# Replacements in a minibinder against a PTS EIIB domain

The target is a PTS EIIB type-3 domain-containing protein from Coprobacillaceae.

Target sequence: MNLLKILICCGGGFSSSYVTTRMQKQIKENHLENQVQIDFSPFSLMHEVIDQYDVVMCCPHLLMEIKLHFKDTGVPLYVLPPRMYGLMKLTEIVDDAKGVIDIYKQTKQNPVYFPGEENILRVTRINSYRHTHGGKDYGDI

Starting minibinder, 85 residues: SNYARKVRVLRQLVKQLIAAVRKRGVDQEMARTFAENVDSMSKEDLIMGIIMLAANLDDADYDVRVEDKNGKGVVTVEPKPGAQQ

Computed backbone of the complex, before any changes:
């Protein structure tokens, strides 16, 4: 199994420290240290490190910064639904990361959206796309 | 309009959400940690705190929306009718 490298992108300061701590704790609790790596970067520094990762997952309040300044370098970028970001459930975030990577490989669209979720701020799910839709393939929706 | 007033409103909202999380009895470690830091949180931290704290509340209690306004994320949190008795 290859290590999945996820970059979480949001603002700095207290919130970044808290998110990092919560995600690292879950990696240890789920015994995933050899399967998942999660790092953090503020959006302003994202492009300096983005090529080290398989996927970037962004805080929902960064949508306009992404629209104005994001440049596709071959790494998919995904804006998390607000409630998924707020709950920080590792297994759900990892499952969405895998789906985002698959969609990017198939479509080359970036930023990546799951079907029907192009207005991400109106998406209310708390679980990954696949878990919310009963494990169905992304093309069935 | 004025930056300091907007930050003050966000900080008060975070304090309200901390109280709601404590009342609900969910994720008391988050509530304690945010309470210890709320007075020093930047505007971005306050926005992030609103998202995190609100996600730990029942949908029946609050509507939380994150909207794009003139290039910036805007968080709106409103109690639903009957949520706070």
């Amino acid at each position: 199994m290859n290590l999945l490298k996820i970059l979480i992108c949001c603002g700095g300061g207290f919130s970044s420290s808290y998110v990092t701590t919560r995600m690292q704790k879950q990696i240890k609790e789920n015994h995933l240290e050899n399967q998942v790596q999660i790092d953090f970067s503020p959006f302003s520094l994202m492009h300096e490190v983005i090529d080290q990762y398989d996927v970037v997952m962004c805080c929902p309040h960064l949508l306009m910064e992404i629209k104005l300044h994001f440049k596709d370098t071959g790494v998919p970028l995904y804006v998390l639904p607000p409630r998924m970001y707020g709950l920080m459930k590792l297994t759900e975030i990892v499952d969405d990361a895998k789906g985002v990577i698959d969609i990017y490989k198939q479509t080359k669209q970036n930023p990546v959206y799951f079907p029907g979720e192009e207005n991400i701020l109106r998406v209310t799910r708390i679980n990954s796309y696949r878990h919310t839709h009963g494990g169905k393939d992304y093309g069935d929706i | 309009s004025n930056y300091a007033r907007k930050v003050r409103v966000l900080r008060q909202l975070v304090k309200q959400l901390i109280a709601a999380v404590r009342k609900r009895g969910v994720d008391q470690e988050m509530a304690r940690t945010f309470a210890e830091n709320v007075d020093s949180m930047s505007k971005e931290d306050l926005i992030m705190g609103i998202i995190m704290l609100a996600a730990n509340l029942d949908d029946a209690d609050y509507d939380v929306r994150v909207e794009d306004k003139n290039g910036k994320g805007v968080v709106t949190v409103e109690p639903k009718p009957g949520a706070q008795q």

The site includes the target's G11–G12 loop, the following helix bearing F14, S15 and Y18, and a neighboring surface formed by H61 and P82 through K89. Binder helix 2 lies against target F14 and Y18, while helix 3 spans the site. All structures and outcomes here are computed, and none has been confirmed by experiment.

## Trial 1: F34->E

What happens when glutamate replaces a phenylalanine in helix 2?

Result: Predicted binding is weaker, and the start remains the running best. Binder F34 rests against target F14 and Y18, rings that probably make poor partners for a charged group. The variant cannot be placed reliably, so its contacts are unknown.

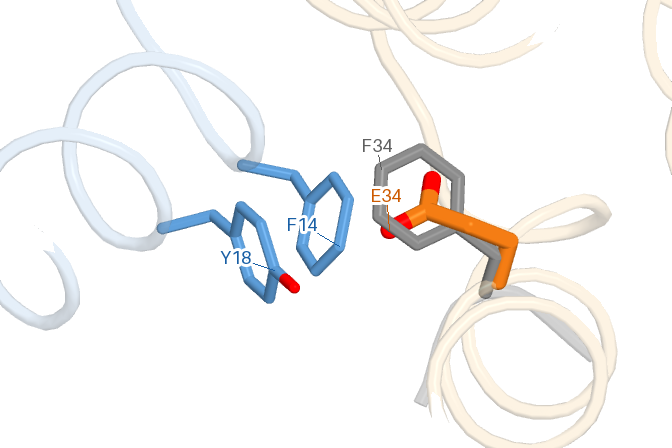
F34->E, overlaid on the earlier pose, with the old side chain gray, the new one orange and target F14 and Y18 blue. These views use one predicted model apiece and draw its polar contacts as dashes; the text goes by what most predictions agree on, which may be fewer bonds.

## Trial 2: D45->H

How does histidine fare in place of this helix 3 aspartate?

Result: The replacement is predicted to be deleterious and is dropped. Binder D45 hydrogen-bonds to target S15 and to the backbone of F14 and S15. A carboxylate suits the exposed amides at the start of a helix, and histidine probably cannot match it, though the variant's pose is uncertain.

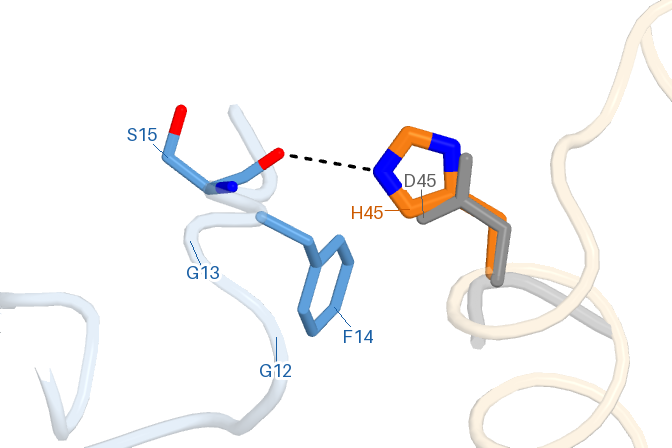
D45->H beside target G12, G13, F14 and S15.

## Trial 3: D59->Q

What does neutral glutamine do at position 59, late in helix 3?

Result: It is predicted to boost binding and enters the running best. The binder trades a salt bridge with target R83 for packing against L87, which the longer side chain may reach more easily. Binder I47 and V66 lose their respective contacts with target H61 and P82.

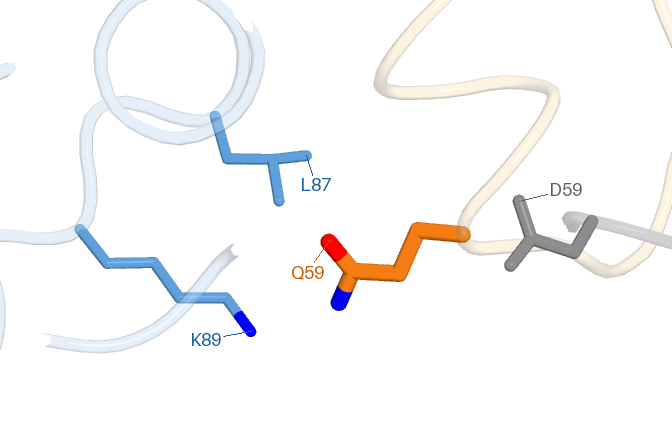
D59->Q near target L87 and K89, with the old binder overlaid on the new pose.

## Trial 4: A55->K

What follows when an alanine in helix 3 becomes lysine?

Result: The variant is far less likely to bind, by the model, so alanine stays. Binder A55 sits against target G86 and L87, where a long, charged side chain may not fit. There is no dependable pose to confirm this.

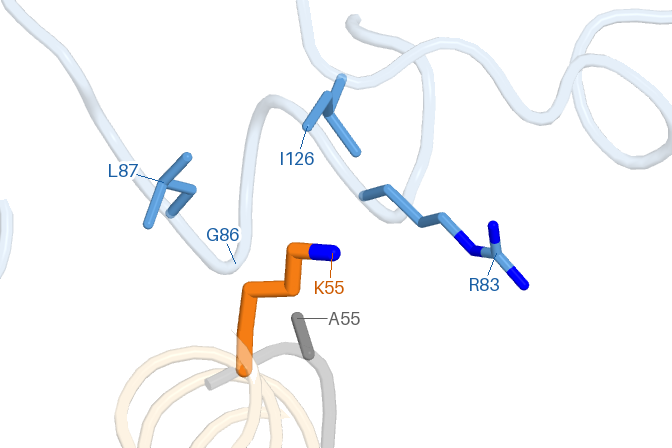
A55->K with target R83, G86, L87 and I126.

## Trial 5: I51->R

How does arginine compare with isoleucine one turn earlier?

Result: The replacement is predicted to be neutral and is not kept. Binder I51 contacts target P82, whereas arginine only grazes P60, H61 and G86. Binder D45 gains contact with target G13 and binder A55 loses target L87, shifts that may offset each other.

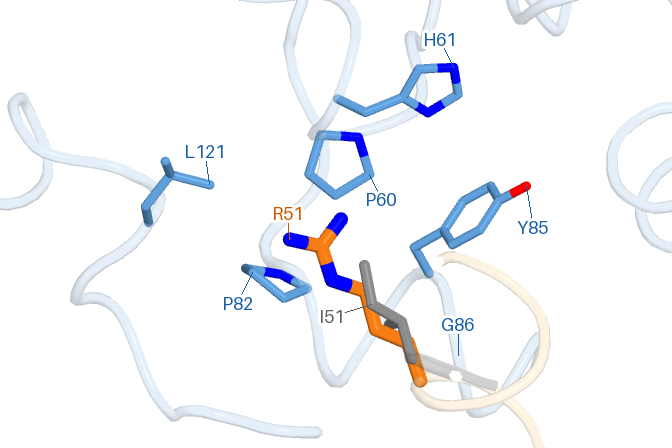
I51->R among target P60, H61, P82, Y85 and G86.

## Trial 6: M48->E

What if a methionine in helix 3 becomes glutamate?

Result: Predicted binding is much stronger, and E48 joins Q59 in the running best. Binder M48 lies against target S15, P60, H61 and Y85. Glutamate keeps most of that packing and adds hydrogen bonds to target S15, H61 and the backbone of G11 and G12. Binder D45 also gains a bond to the target G13 backbone. The likely lesson is that this pocket offers hydrogen-bond donors that methionine leaves unused.

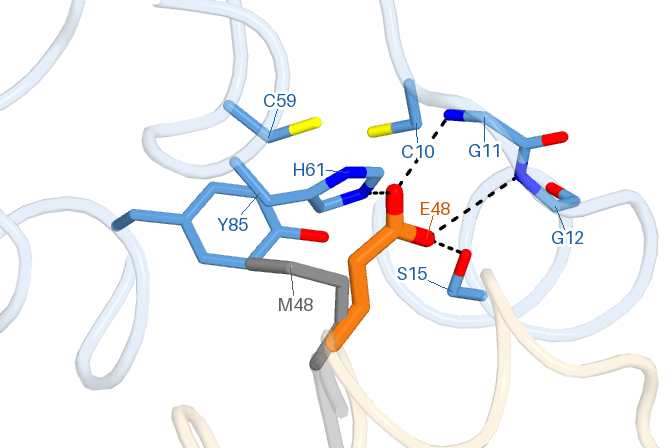
M48->E with target G11, G12, S15, C59, H61 and Y85.

## Trial 7: Q59->I

How does a branched, nonpolar side chain fare at position 59?

Result: It is computed to be unfavorable, so glutamine stays. Isoleucine touches target R83 instead of L87, and binder D58 loses its salt bridge to R83. Either loss could contribute.

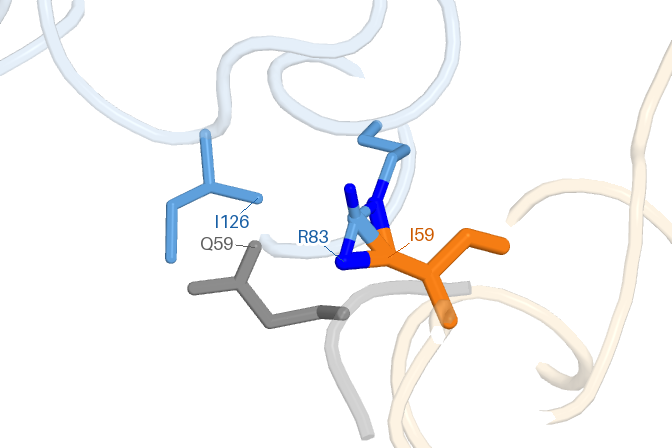
Q59->I near target R83 and I126, with the old binder overlaid on the new pose.

## Trial 8: F34->W and A55->M

What comes of enlarging a side chain on each interface helix?

Result: The pair is predicted to diminish binding sharply and is discarded. Binder W34 still meets target F14 and Y18, while binder M55 keeps target G86 but exchanges L87 for R83. Crowding is plausible, but the effect cannot be assigned to either replacement.

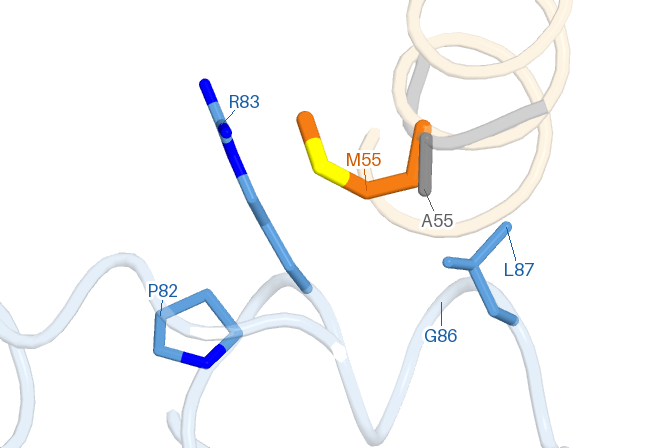
A55->M beside target P82, R83, G86 and L87.

## Trial 9: F34->Y

What does adding a hydroxyl to the ring at position 34 do?

Result: Predicted binding is weaker, and phenylalanine stays. Tyrosine retains the packing against target F14 and Y18, so the contacts do not explain the decline.

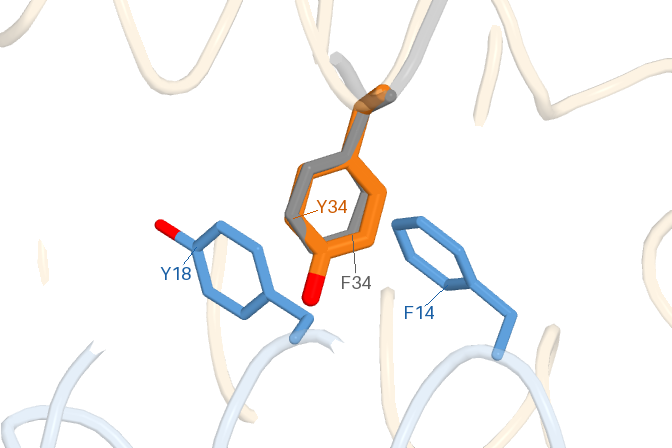
F34->Y with target F14 and Y18.

## Trial 10: F34->L

How does leucine, nonpolar but not aromatic, fare at the same position?

Result: It is computed to be unfavorable and is set aside. Leucine reaches target F14 but not Y18, suggesting that it is too small to span both rings. Binder E48 also loses its hydrogen bond to the target G12 backbone.

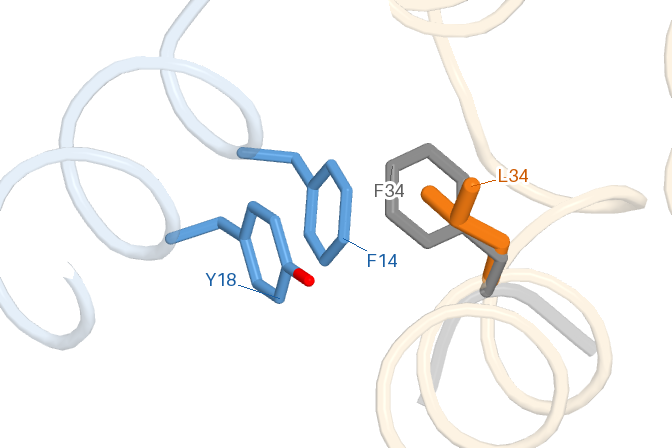
F34->L with target F14 and Y18.

## Trial 11: D58->L

What happens when this aspartate, late in helix 3, becomes leucine?

Result: By the model, the variant is less likely to bind, so aspartate is retained. Binder D58 forms a salt bridge with target R83, which leucine merely brushes. The charge pairing appears useful from this position.

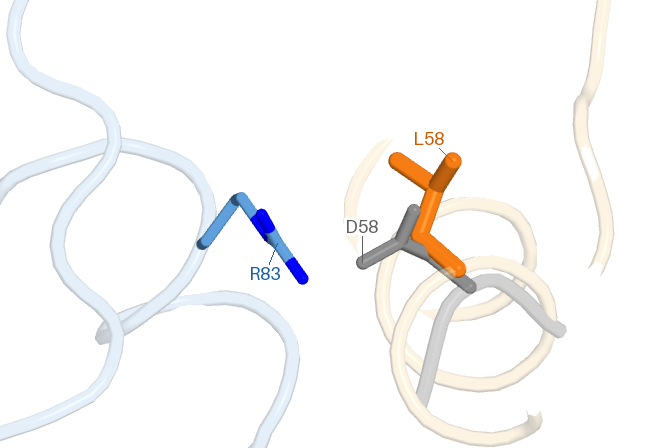
D58->L beside target R83.

## Trial 12: Q59->E

What does a negative charge do at position 59 when side-chain length stays the same?

Result: The replacement is predicted to be neutral, and the running best keeps glutamine. Glutamate holds the contact with target L87 and adds a salt bridge to K89. Surface salt bridges often yield little because water competes for both partners, which may apply here.

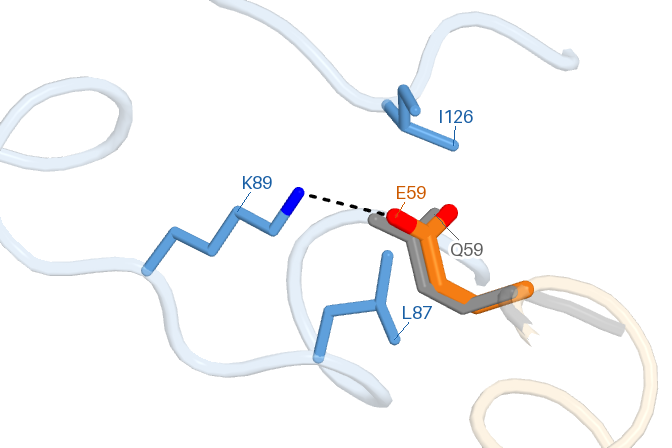
Q59->E with target L87, K89 and I126.

## Trial 13: T33->S

What if a threonine in helix 2 loses its methyl group?

Result: Predicted binding is about the same, and threonine stays. Serine keeps the contact with target Y18 but gives up F14, so touching F14 from here seems dispensable.

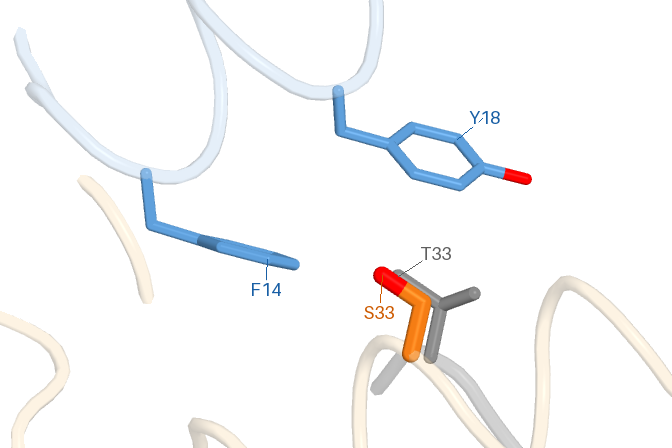
T33->S beside target F14 and Y18.

## Trial 14: T33->A and Q59->D

How do alanine at 33 and aspartate at 59 fare together?

Result: The pair is computed to be strongly unfavorable, and neither is kept. Binder A33 touches target Y18 but loses F14, while binder D59 leaves target L87 and scarcely reaches R83. Trial 3 suggests that aspartate contributes to the decline, but alanine's share is unknown.

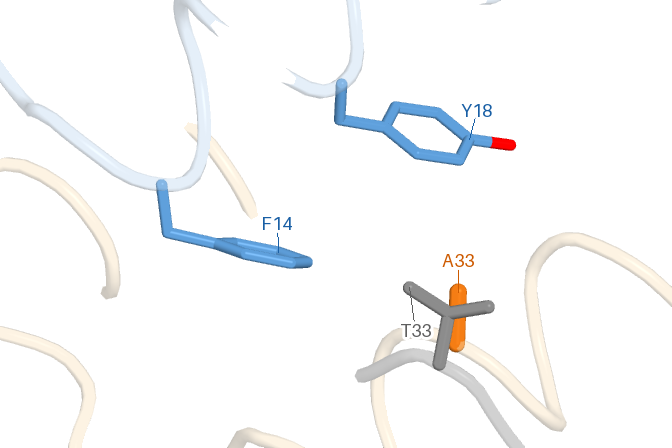
T33->A beside target F14 and Y18.

## Trial 15: A55->F

What does an aromatic ring do at position 55?

Result: It is predicted to diminish binding, so alanine remains. Phenylalanine lies against target P82 and R83 instead of G86 and L87. As with lysine, the space that suits a methyl group may be too tight for more.

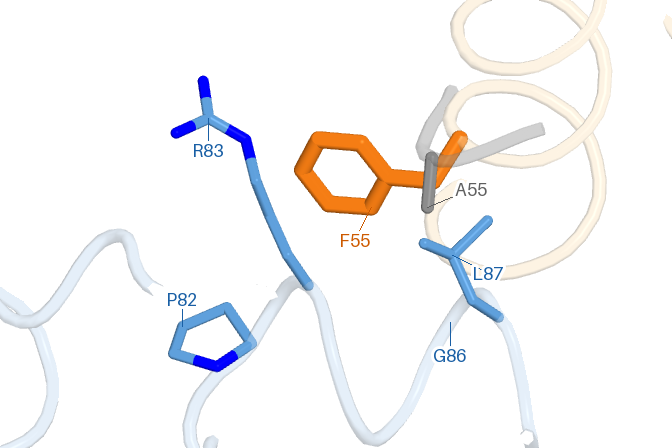
A55->F with target P82, R83, G86 and L87.

## Trial 16: E44->D and M52->I

What follows from a shorter acid and a branched hydrophobic residue in helix 3?

Result: The pair is predicted to be beneficial, and both enter the running best. Binder D44 keeps the contact with target G11 and hydrogen-bonds to H61, where E44 only packed. Binder I52 stays against target Y18 and exchanges G86 for Y85. Either the new bond or the altered packing could be responsible, since neither replacement is tested alone.

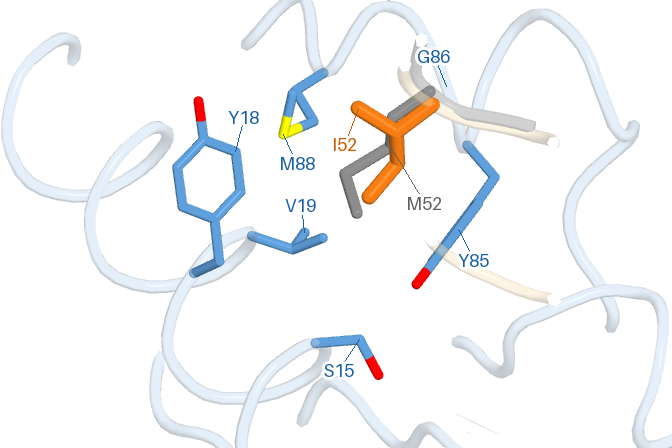
M52->I among target Y18, V19, Y85, G86 and M88.

## Trial 17: E48->M and Q59->D

What happens with methionine at 48 and aspartate at 59 in this background?

Result: Predicted binding is far weaker, and the running best stands. Methionine still occupies the pocket but lacks glutamate's hydrogen bonds to target G11, G12, S15 and H61. Binder D59 finds no lasting partner, and binder D58 loses its salt bridge to target R83. This agrees with trials 3 and 6, though it does not separate the two costs.

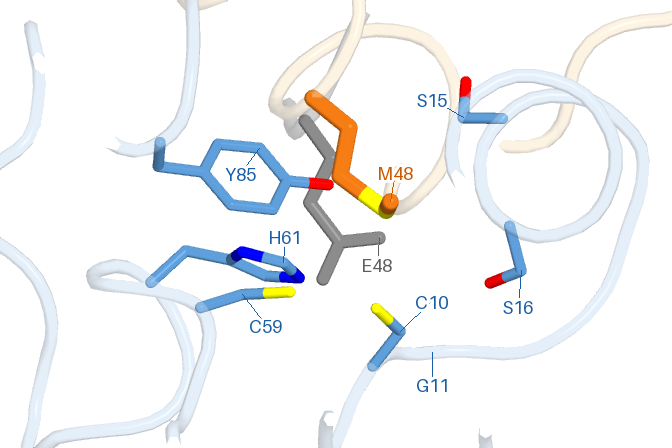
E48->M with target C10, G11, S15, S16 and H61.

## Trial 18: M30->L and I47->R

How does the binder respond to leucine in helix 2 together with arginine in helix 3?

Result: The pair is predicted to be deleterious and is dropped. Binder positions 30 and 47 still touch target Y18 and H61, respectively. However, hydrogen bonds disappear between binder D44 and target H61, and between binder E48 and the target G12 backbone. Arginine might disturb those nearby acids, but leucine's role cannot be excluded.

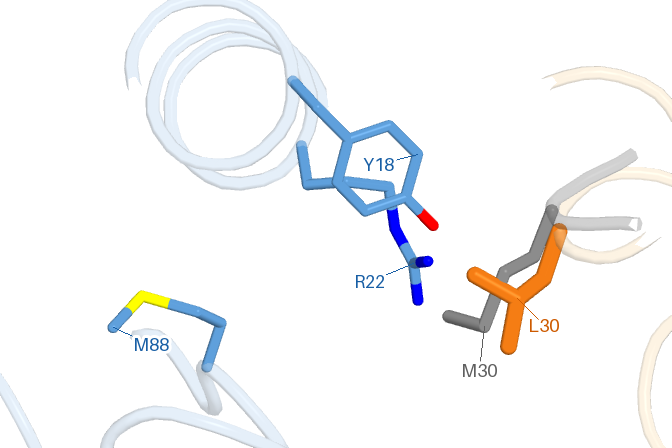
M30->L near target Y18, R22 and M88.

## The final design and what the target wants

The overall best carries E44->D, M48->E, M52->I and D59->Q. Its predicted binding is much stronger than that of the start, and its interface is modelled with confidence.

Final sequence: SNYARKVRVLRQLVKQLIAAVRKRGVDQEMARTFAENVDSMSKDDLIEGIIILAANLDQADYDVRVEDKNGKGVVTVEPKPGAQQ

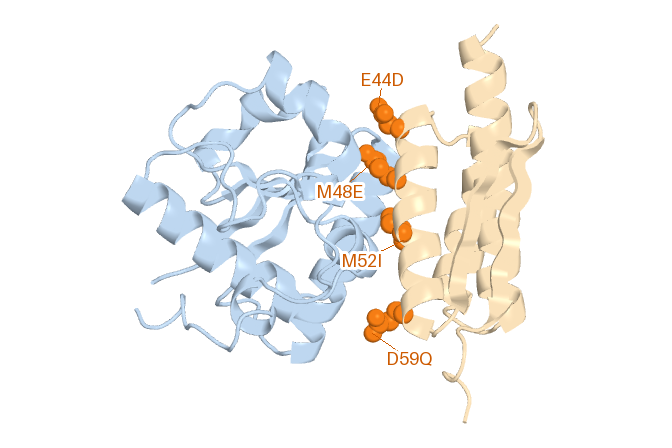
The final complex, with the target pale blue, the binder pale orange and side chains that differ from the start as orange spheres.

Above all, the predictions favor carboxylates around the target's glycine-rich loop and the start of the next helix. Binder E48 bonds to target G11, G12, S15 and H61, and binder D45 to target F14 and S15. Nearby, binder D44 and I52 are favored as a pair.

Around this polar center, shape appears to matter. Phenylalanine is the best residue tried at binder position 34, against target F14 and Y18, and alanine is the best at 55, against target G86 and L87. The predictions also favor aspartate at 58 to pair with target R83, and glutamine or glutamate at 59 to reach target L87. Serine at 33 and arginine at 51 are tolerated.

By the model, a binder should avoid methionine at 48, histidine at 45, bulky side chains at 55, leucine at 58, and aspartate or isoleucine at 59.